# Antibody swaps against an HMA domain-containing protein

The target is an HMA domain-containing protein from Alicyclobacillaceae.

Target sequence: MSIANILIRKAAADEVRSVSTALNALSGVERAVVDLSTNRISVEFEDDVVNLNQLRKTVQAHGIDVLSEWKEPF

Starting antibody Fv, numbered sequentially along each chain: VH: QITLKESGPTLVKPTQTLTLTCTVSGFSVEFFVIHWIRQPPGKALEWLGVILQFDKKRYNAAFMSRLTITKDNSKNQVVLTMNNMDPVDTATYYCARMIDGSIAFKYWGQGTLVTVSS VL: DIQMTQSPSSLSASVGDRVTITCKASQDIDKKLAWYQQKPGKAPKLLIYDASTRLTGVPDRFSGSGYGTDFTFTISSLQPEDIATYFCQQSGGGTITFGQGTKLEIK

However believable they seem, all structures and binding outcomes here are computed, not measured.

## CDR-H2, the target's strands and its tail

What happens when heavy-chain F54N+R58K changes two CDR-H2 residues at once?

Prediction: The mutant scores below the starting design. Heavy-chain Phe54 lies across a patch of target strands made of Ile3, Arg31, Val33, Ser42, Val43 and Glu44. Asparagine keeps only Ile3 and Glu44, hydrogen-bonding to the latter, while heavy-chain Lys56 loses its salt bridge to Glu44. Lysine at 58 touches target Phe74, as arginine did. The missing ring is a likely cause, but the pair does not isolate it. The start remains the running best.

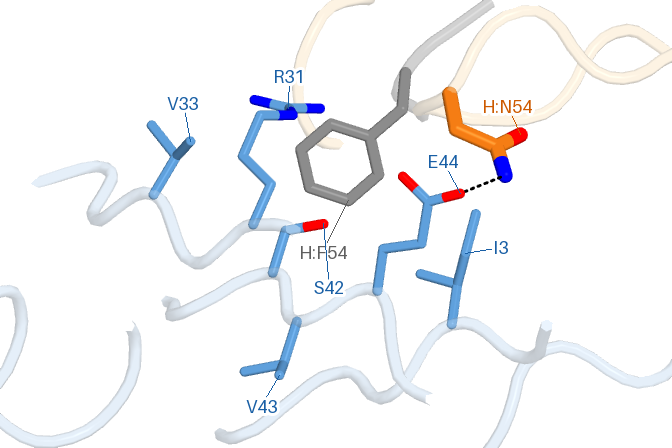
Heavy-chain F54N, with the old side chain gray, the new one orange, and target residues including Ile3, Val33 and Glu44 blue. The close-ups each come from a single predicted structure, whose polar contacts are dashed; the text follows the consensus of the predictions, so the two can differ.

How does a large aromatic fare beside target Phe74, in heavy-chain R58W?

Prediction: It is far inferior by the score. Arginine rests against Phe74, but the tryptophan mutant cannot be placed reliably on the target, so its contacts are unknown. A rigid double ring may not fit where a flexible chain does.

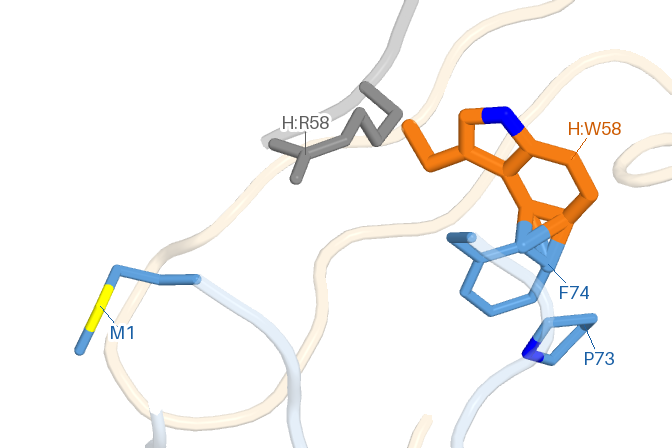
Heavy-chain R58W beside target Met1, Pro73 and Phe74.

What about a small polar side chain on the strands, heavy-chain F54S?

Prediction: The modelled interaction gets much weaker, and no trustworthy arrangement of the complex emerges. Serine is presumably too short to cover the surface that phenylalanine buries between target Ile3 and Val33.

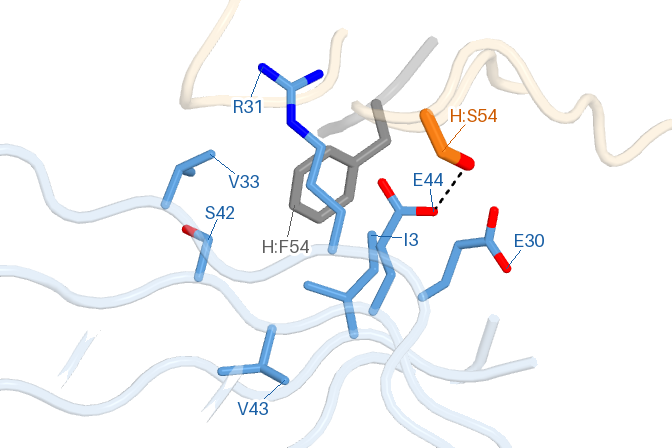
Heavy-chain F54S with target residues including Ile3, Val33 and Ser42.

Suppose the position holds a different ring. What does heavy-chain F54H do?

Prediction: It scores far below the running best. Histidine still meets target Ile3, Arg31 and Glu44, but no longer reaches Val33 or Val43. It makes a hydrogen bond to target Ser42, while heavy-chain Gln53 trades its own bond there for one to target Glu72. A smaller, more polar ring seems a poor substitute for broad hydrophobic contact.

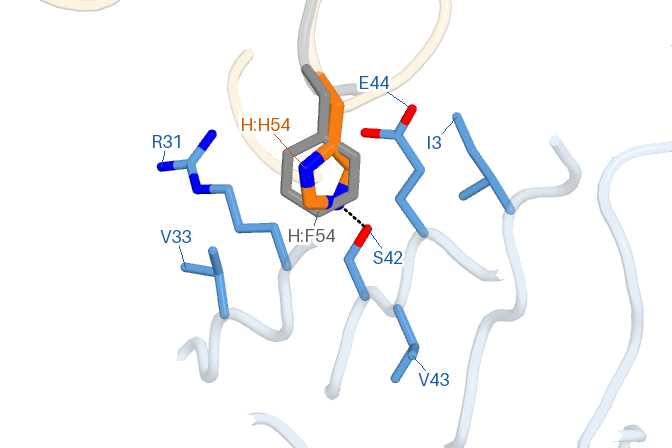
Heavy-chain F54H among target Ile3, Arg31, Val33, Ser42, Val43 and Glu44.

Heavy-chain Val50, in CDR-H2, touches target Phe74. What follows from V50F?

Prediction: The mutant underperforms in silico. The new ring contacts Phe74, and heavy-chain Met98 and Ile103 now do too, but heavy-chain framework residue Trp47 loses that contact. Heavy-chain Gln53 also loses its hydrogen bond to target Ser42, and heavy-chain Lys56 leaves target Ile3. The added bulk may shift the target's tail out of its preferred seat.

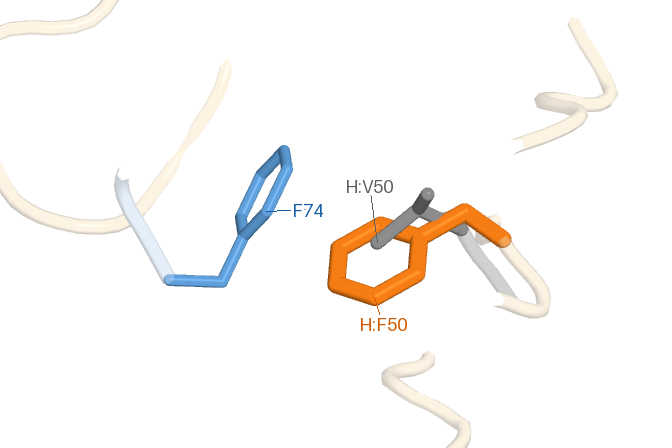
Heavy-chain V50F next to target Phe74.

With target Glu44 nearby, how does heavy-chain F54R compare?

Prediction: By the score it is greatly inferior, so the start is still the running best. There is no dependable model of its contacts. Arginine could in principle pair with Glu44, but it would also bring charge onto a partly hydrophobic patch that includes the positive target Arg31.

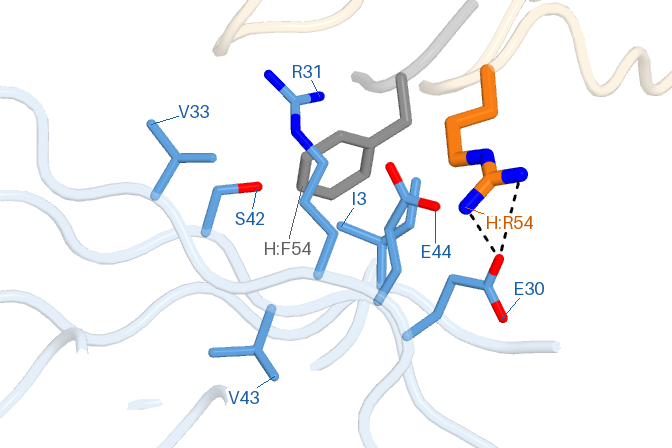
Heavy-chain F54R with target residues including Ile3, Arg31 and Glu44.

## CDR-H3 alongside CDR-H2

What comes of exchanging hydrophobic residues in CDR-H3, with heavy-chain M98F+I103M?

Prediction: The score is about level, and neither swap is kept. Met98 only grazes target Glu72 and Pro73, whereas phenylalanine settles against Phe74. Methionine at 103 preserves isoleucine's contact with Pro73. Heavy-chain Arg97 also comes near the like-charged target Arg40, so gains and costs may cancel.

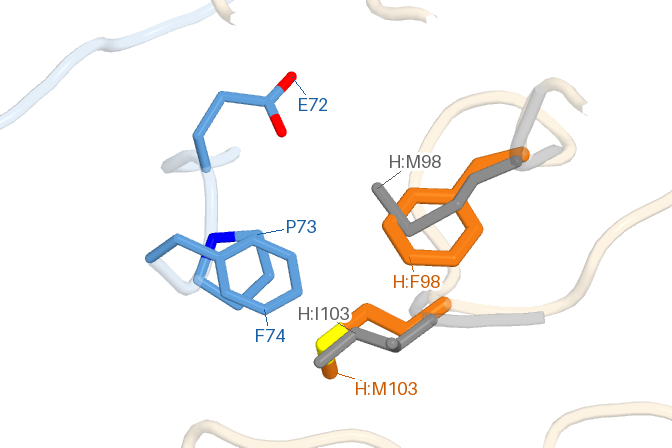
Heavy-chain M98F+I103M beside target Glu72, Pro73 and Phe74.

And if both loops gain bulk, through heavy-chain F54W+G101L?

Prediction: This mutant underperforms heavily in silico, and its position on the target is uncertain. Before the swaps, Phe54 covers the strands and Gly101 just brushes target Trp70. Either larger side chain might crowd the interface, or CDR-H3 might need glycine's flexibility; the pair cannot tell us which.

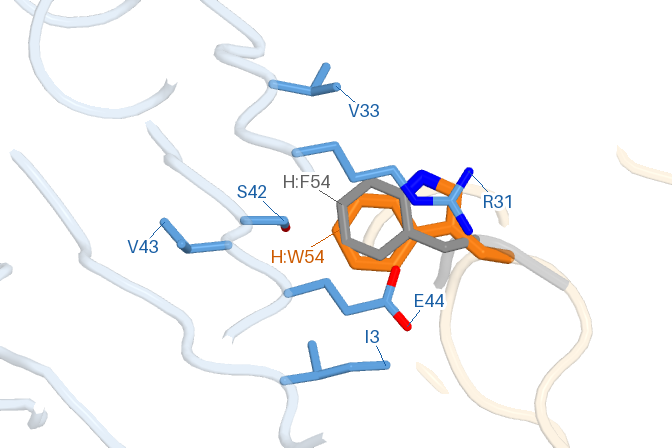
Heavy-chain F54W with target residues including Ile3, Arg31 and Val33.

How does a conservative swap in CDR-H2, heavy-chain L52V, turn out?

Prediction: The modelled interaction gets weaker. Leucine and valine both touch target Ile3, so the contacts do not explain the drop. Valine is shorter and branches nearer the backbone, which may make for a looser fit.

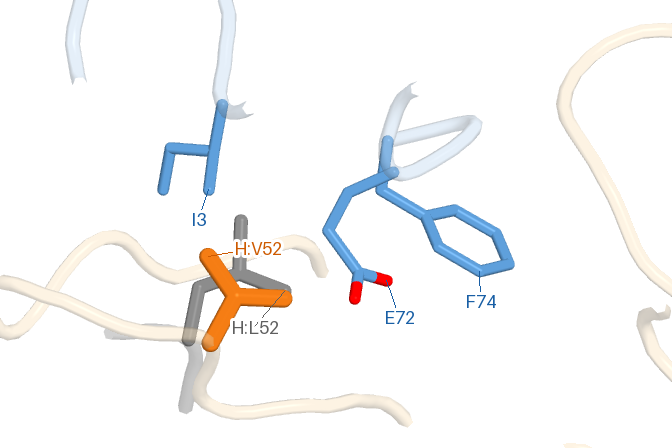
Heavy-chain L52V near target Ile3, Glu72 and Phe74.

What if the aromatic moves over by one position and an acid takes its place, in heavy-chain Q53W+F54D?

Prediction: The pair scores far below the running best, with no reliable bound structure. Gln53 normally leans on target Ile3 and hydrogen-bonds to Asn5 and Ser42. Tryptophan lacks that amide, and aspartate would put negative charge near target Glu44. Either swap, or both, could be responsible.

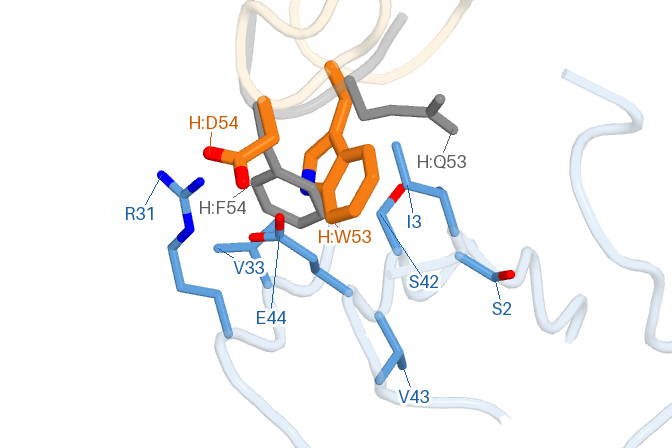
Heavy-chain Q53W+F54D laid onto the earlier design's pose, with target residues including Ile3, Ser42 and Glu44.

Back in CDR-H3, what is the effect of heavy-chain I103T+K106E?

Prediction: It outperforms the start in silico and becomes the running best, so both swaps carry forward. Threonine touches target Pro73 just as isoleucine did, and neither lysine nor glutamate at 106 has a lasting target contact. The contacts therefore offer no explanation. Loop shape or overall charge may matter, but neither swap can be credited alone.

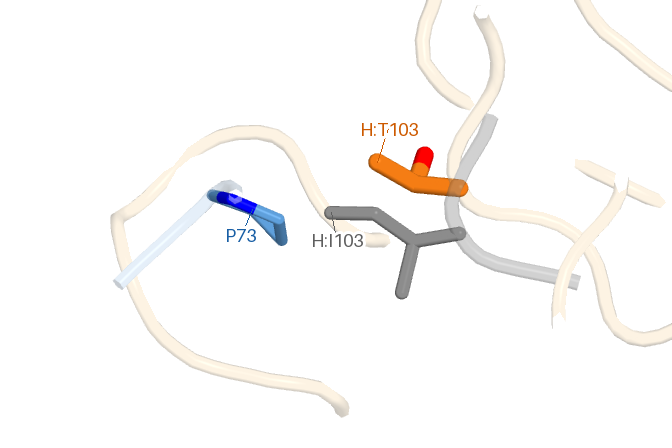
Heavy-chain I103T against target Pro73.

## CDR-H2 and the ends of the target chain

What does heavy-chain R58K do as a single swap?

Prediction: The modelled interaction gets stronger, and the swap joins the running best. Lysine keeps arginine's contact with target Phe74, and heavy-chain Leu52 and Met98 now reach that residue as well. Heavy-chain Lys56 gives up its salt bridge to target Glu44 and hydrogen-bonds to the backbone of target Met1. The slimmer lysine may let its neighbors close around Phe74, which would fit tryptophan's poor showing here. It also suggests that F54N was the liability in the first mutant.

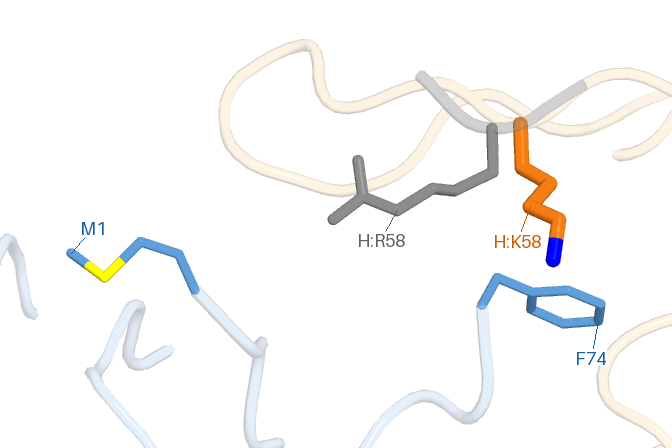
Heavy-chain R58K with target Met1 and Phe74.

In these new surroundings, how does heavy-chain L52V fare?

Prediction: It is inferior by the score, as before. Leucine now spans target Ile3, Glu72 and Phe74, while valine reaches only Ile3. Heavy-chain Lys56 regains its salt bridge to target Glu44, but heavy-chain Gln53 sits less closely against target Ser42. Leucine's extra length appears useful for reaching the tail.

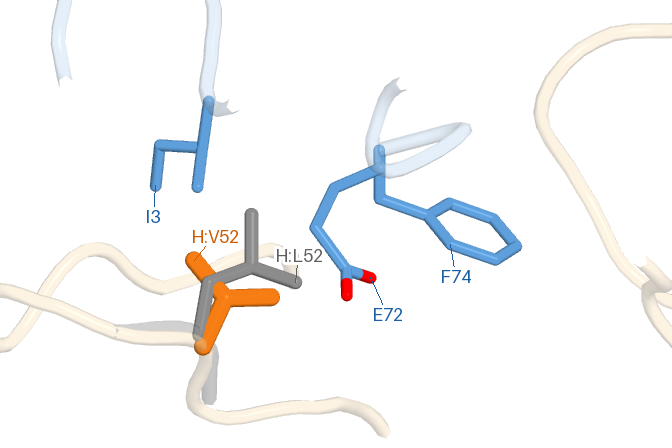
Heavy-chain L52V alongside target Ile3, Glu72 and Phe74.

What does reversing a charge do, in heavy-chain K56E?

Prediction: The mutant scores below the running best. Glutamate retains the contact with target Ile3, but loses lysine's hydrogen bond to the Met1 backbone and sits close to the negative Glu44. Heavy-chain Met98 also parts from target Phe74. Repulsion and a missing hydrogen-bond donor are both plausible causes.

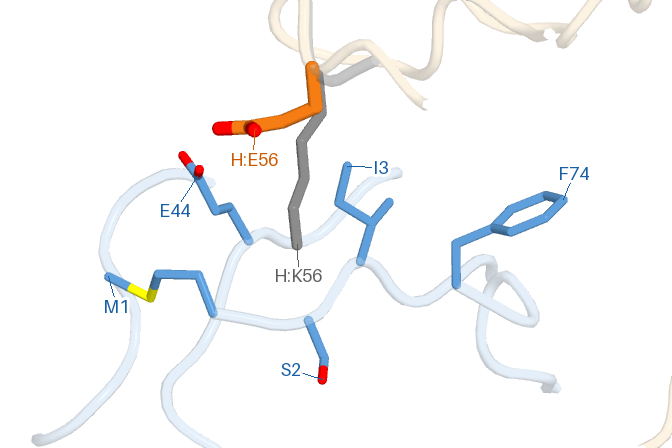
Heavy-chain K56E with target residues including Met1, Ile3 and Glu44.

## CDR-H1 alongside CDR-H2

What happens when a ring in each of these loops grows, with heavy-chain H35W+F54Y?

Prediction: The modelled interaction becomes far weaker. His35 touches target Phe74, and tryptophan adds Pro73, but heavy-chain Val50 and Leu52 lose their hold on Phe74. Tyrosine keeps most of phenylalanine's patch and hydrogen-bonds to the backbone of target Val33 and Ser42, though it loses Val43. Heavy-chain Phe31 slips off target Val34, and heavy-chain Arg97 approaches target Arg40. Crowding from either swap may outweigh the new bonds.

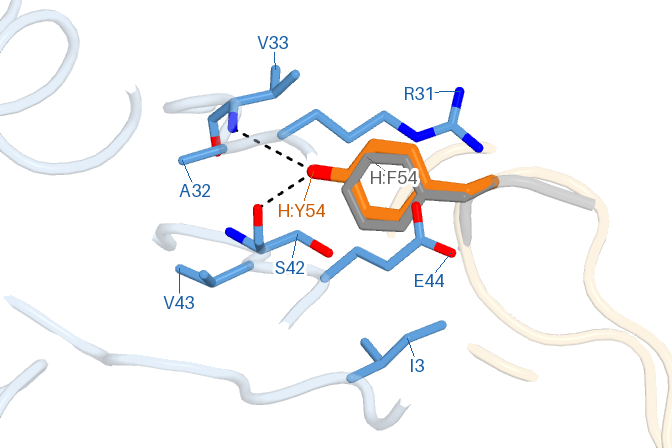
Heavy-chain F54Y with target residues including Val33, Ser42 and Val43.

How about one positive side chain for another, heavy-chain K56R?

Prediction: The score is essentially unchanged, and lysine stays. Arginine keeps the hydrogen bond to the target Met1 backbone and the contact with Ile3, while also nestling against Met1 and forming a salt bridge with Glu44. That bridge seems to bring little net benefit, perhaps because both charges must shed water to make it.

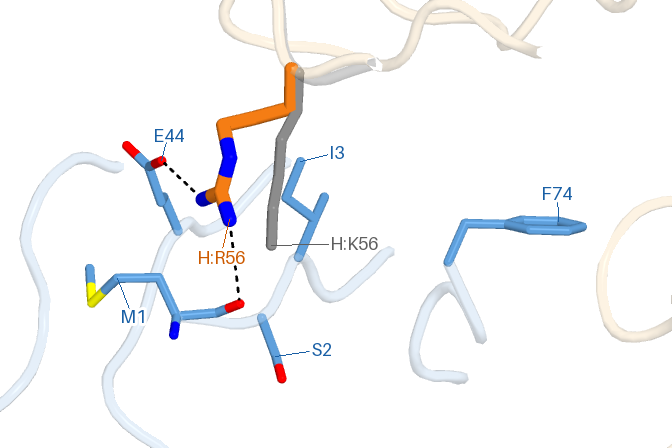
Heavy-chain K56R near target Met1, Ser2, Ile3, Glu44 and Phe74.

What does heavy-chain F54R give on the present running best?

Prediction: Again it underperforms by a wide margin in silico. Phenylalanine covers the same strand patch as before, and with arginine no convincing complex appears. The swaps adopted elsewhere apparently do not relieve the need for this ring.

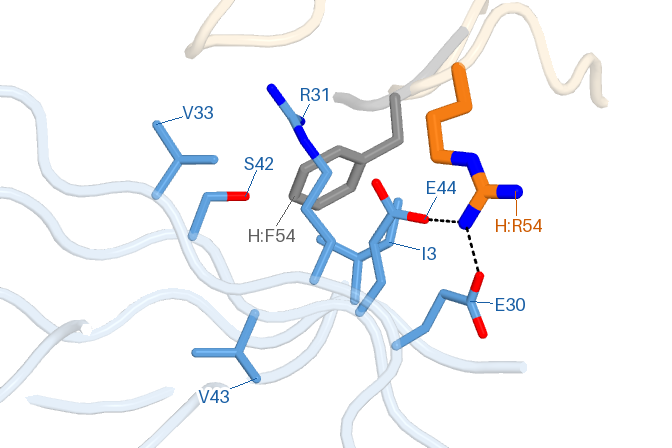
Heavy-chain F54R with target residues including Arg31, Val33 and Glu44.

What results from trimming a CDR-H1 side chain, with heavy-chain V33A?

Prediction: The mutant is superior by the score and becomes the running best. Valine and alanine both make only glancing contact with target Glu72, so their contacts do not account for the gain. The smaller residue may leave neighboring side chains more room to settle.

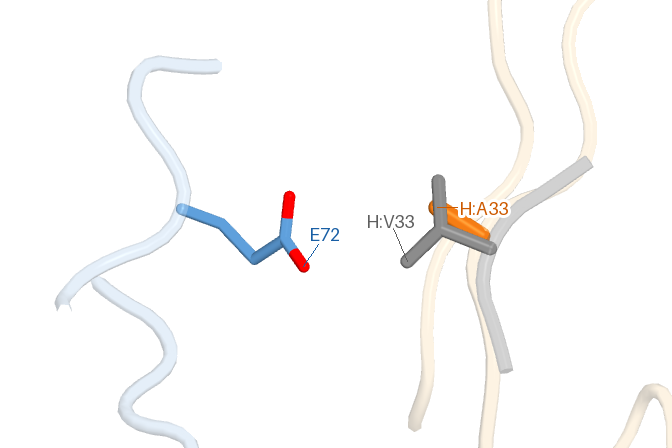
Heavy-chain V33A near target Glu72.

## The whole interface

The best design overall carries heavy-chain V33A+R58K+I103T+K106E, with the light chain unchanged. It scores far above the start, and its interface is predicted with confidence.

Final sequence: VH: QITLKESGPTLVKPTQTLTLTCTVSGFSVEFFAIHWIRQPPGKALEWLGVILQFDKKKYNAAFMSRLTITKDNSKNQVVLTMNNMDPVDTATYYCARMIDGSTAFEYWGQGTLVTVSS VL: DIQMTQSPSSLSASVGDRVTITCKASQDIDKKLAWYQQKPGKAPKLLIYDASTRLTGVPDRFSGSGYGTDFTFTISSLQPEDIATYFCQQSGGGTITFGQGTKLEIK

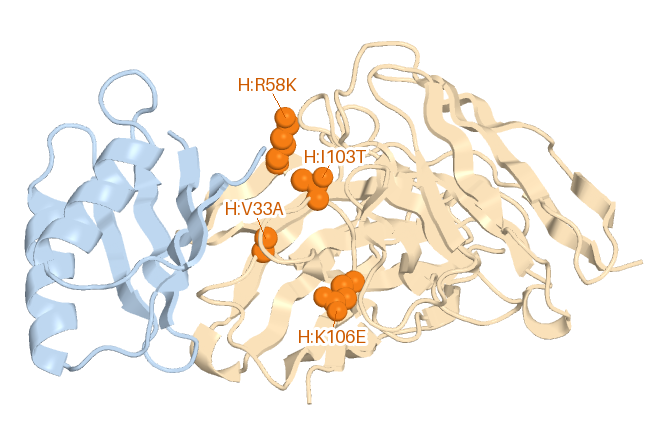
The final complex, with the target pale blue, the binder pale orange, and side chains that differ from the start as orange spheres.

So what does this target want from a binder? On its strands, the predictions favor phenylalanine at heavy-chain 54. Serine, histidine and arginine each score far lower there, and every paired swap that removes it also loses. Beside it, the best design keeps heavy-chain Gln53 hydrogen-bonded to target Asn5 and Ser42. Heavy-chain 56 favors lysine or arginine, which can donate a hydrogen bond to the target Met1 backbone.

At the tail, target Phe74 is surrounded by heavy-chain His35, Trp47, Val50, Leu52, Lys58 and Met98, together with light-chain Ile96. Here the predictions favor a close match in size: compact valine at 50, the longer leucine at 52 and slender lysine at 58. They also favor alanine at heavy-chain 33, and heavy-chain Thr103 with Glu106 as a pair.

Other modelled contacts go untested: heavy-chain Phe31 lies along target Val33 to Asp35, heavy-chain Phe32 meets target Thr38 and Arg40, and heavy-chain Asp100 forms a salt bridge with target Arg40 while touching Trp70.

On the heavy chain, the predictions argue against replacing Phe54, putting bulky aromatics at 50 or 58, shortening Leu52, or placing an acid at 56 next to target Glu44.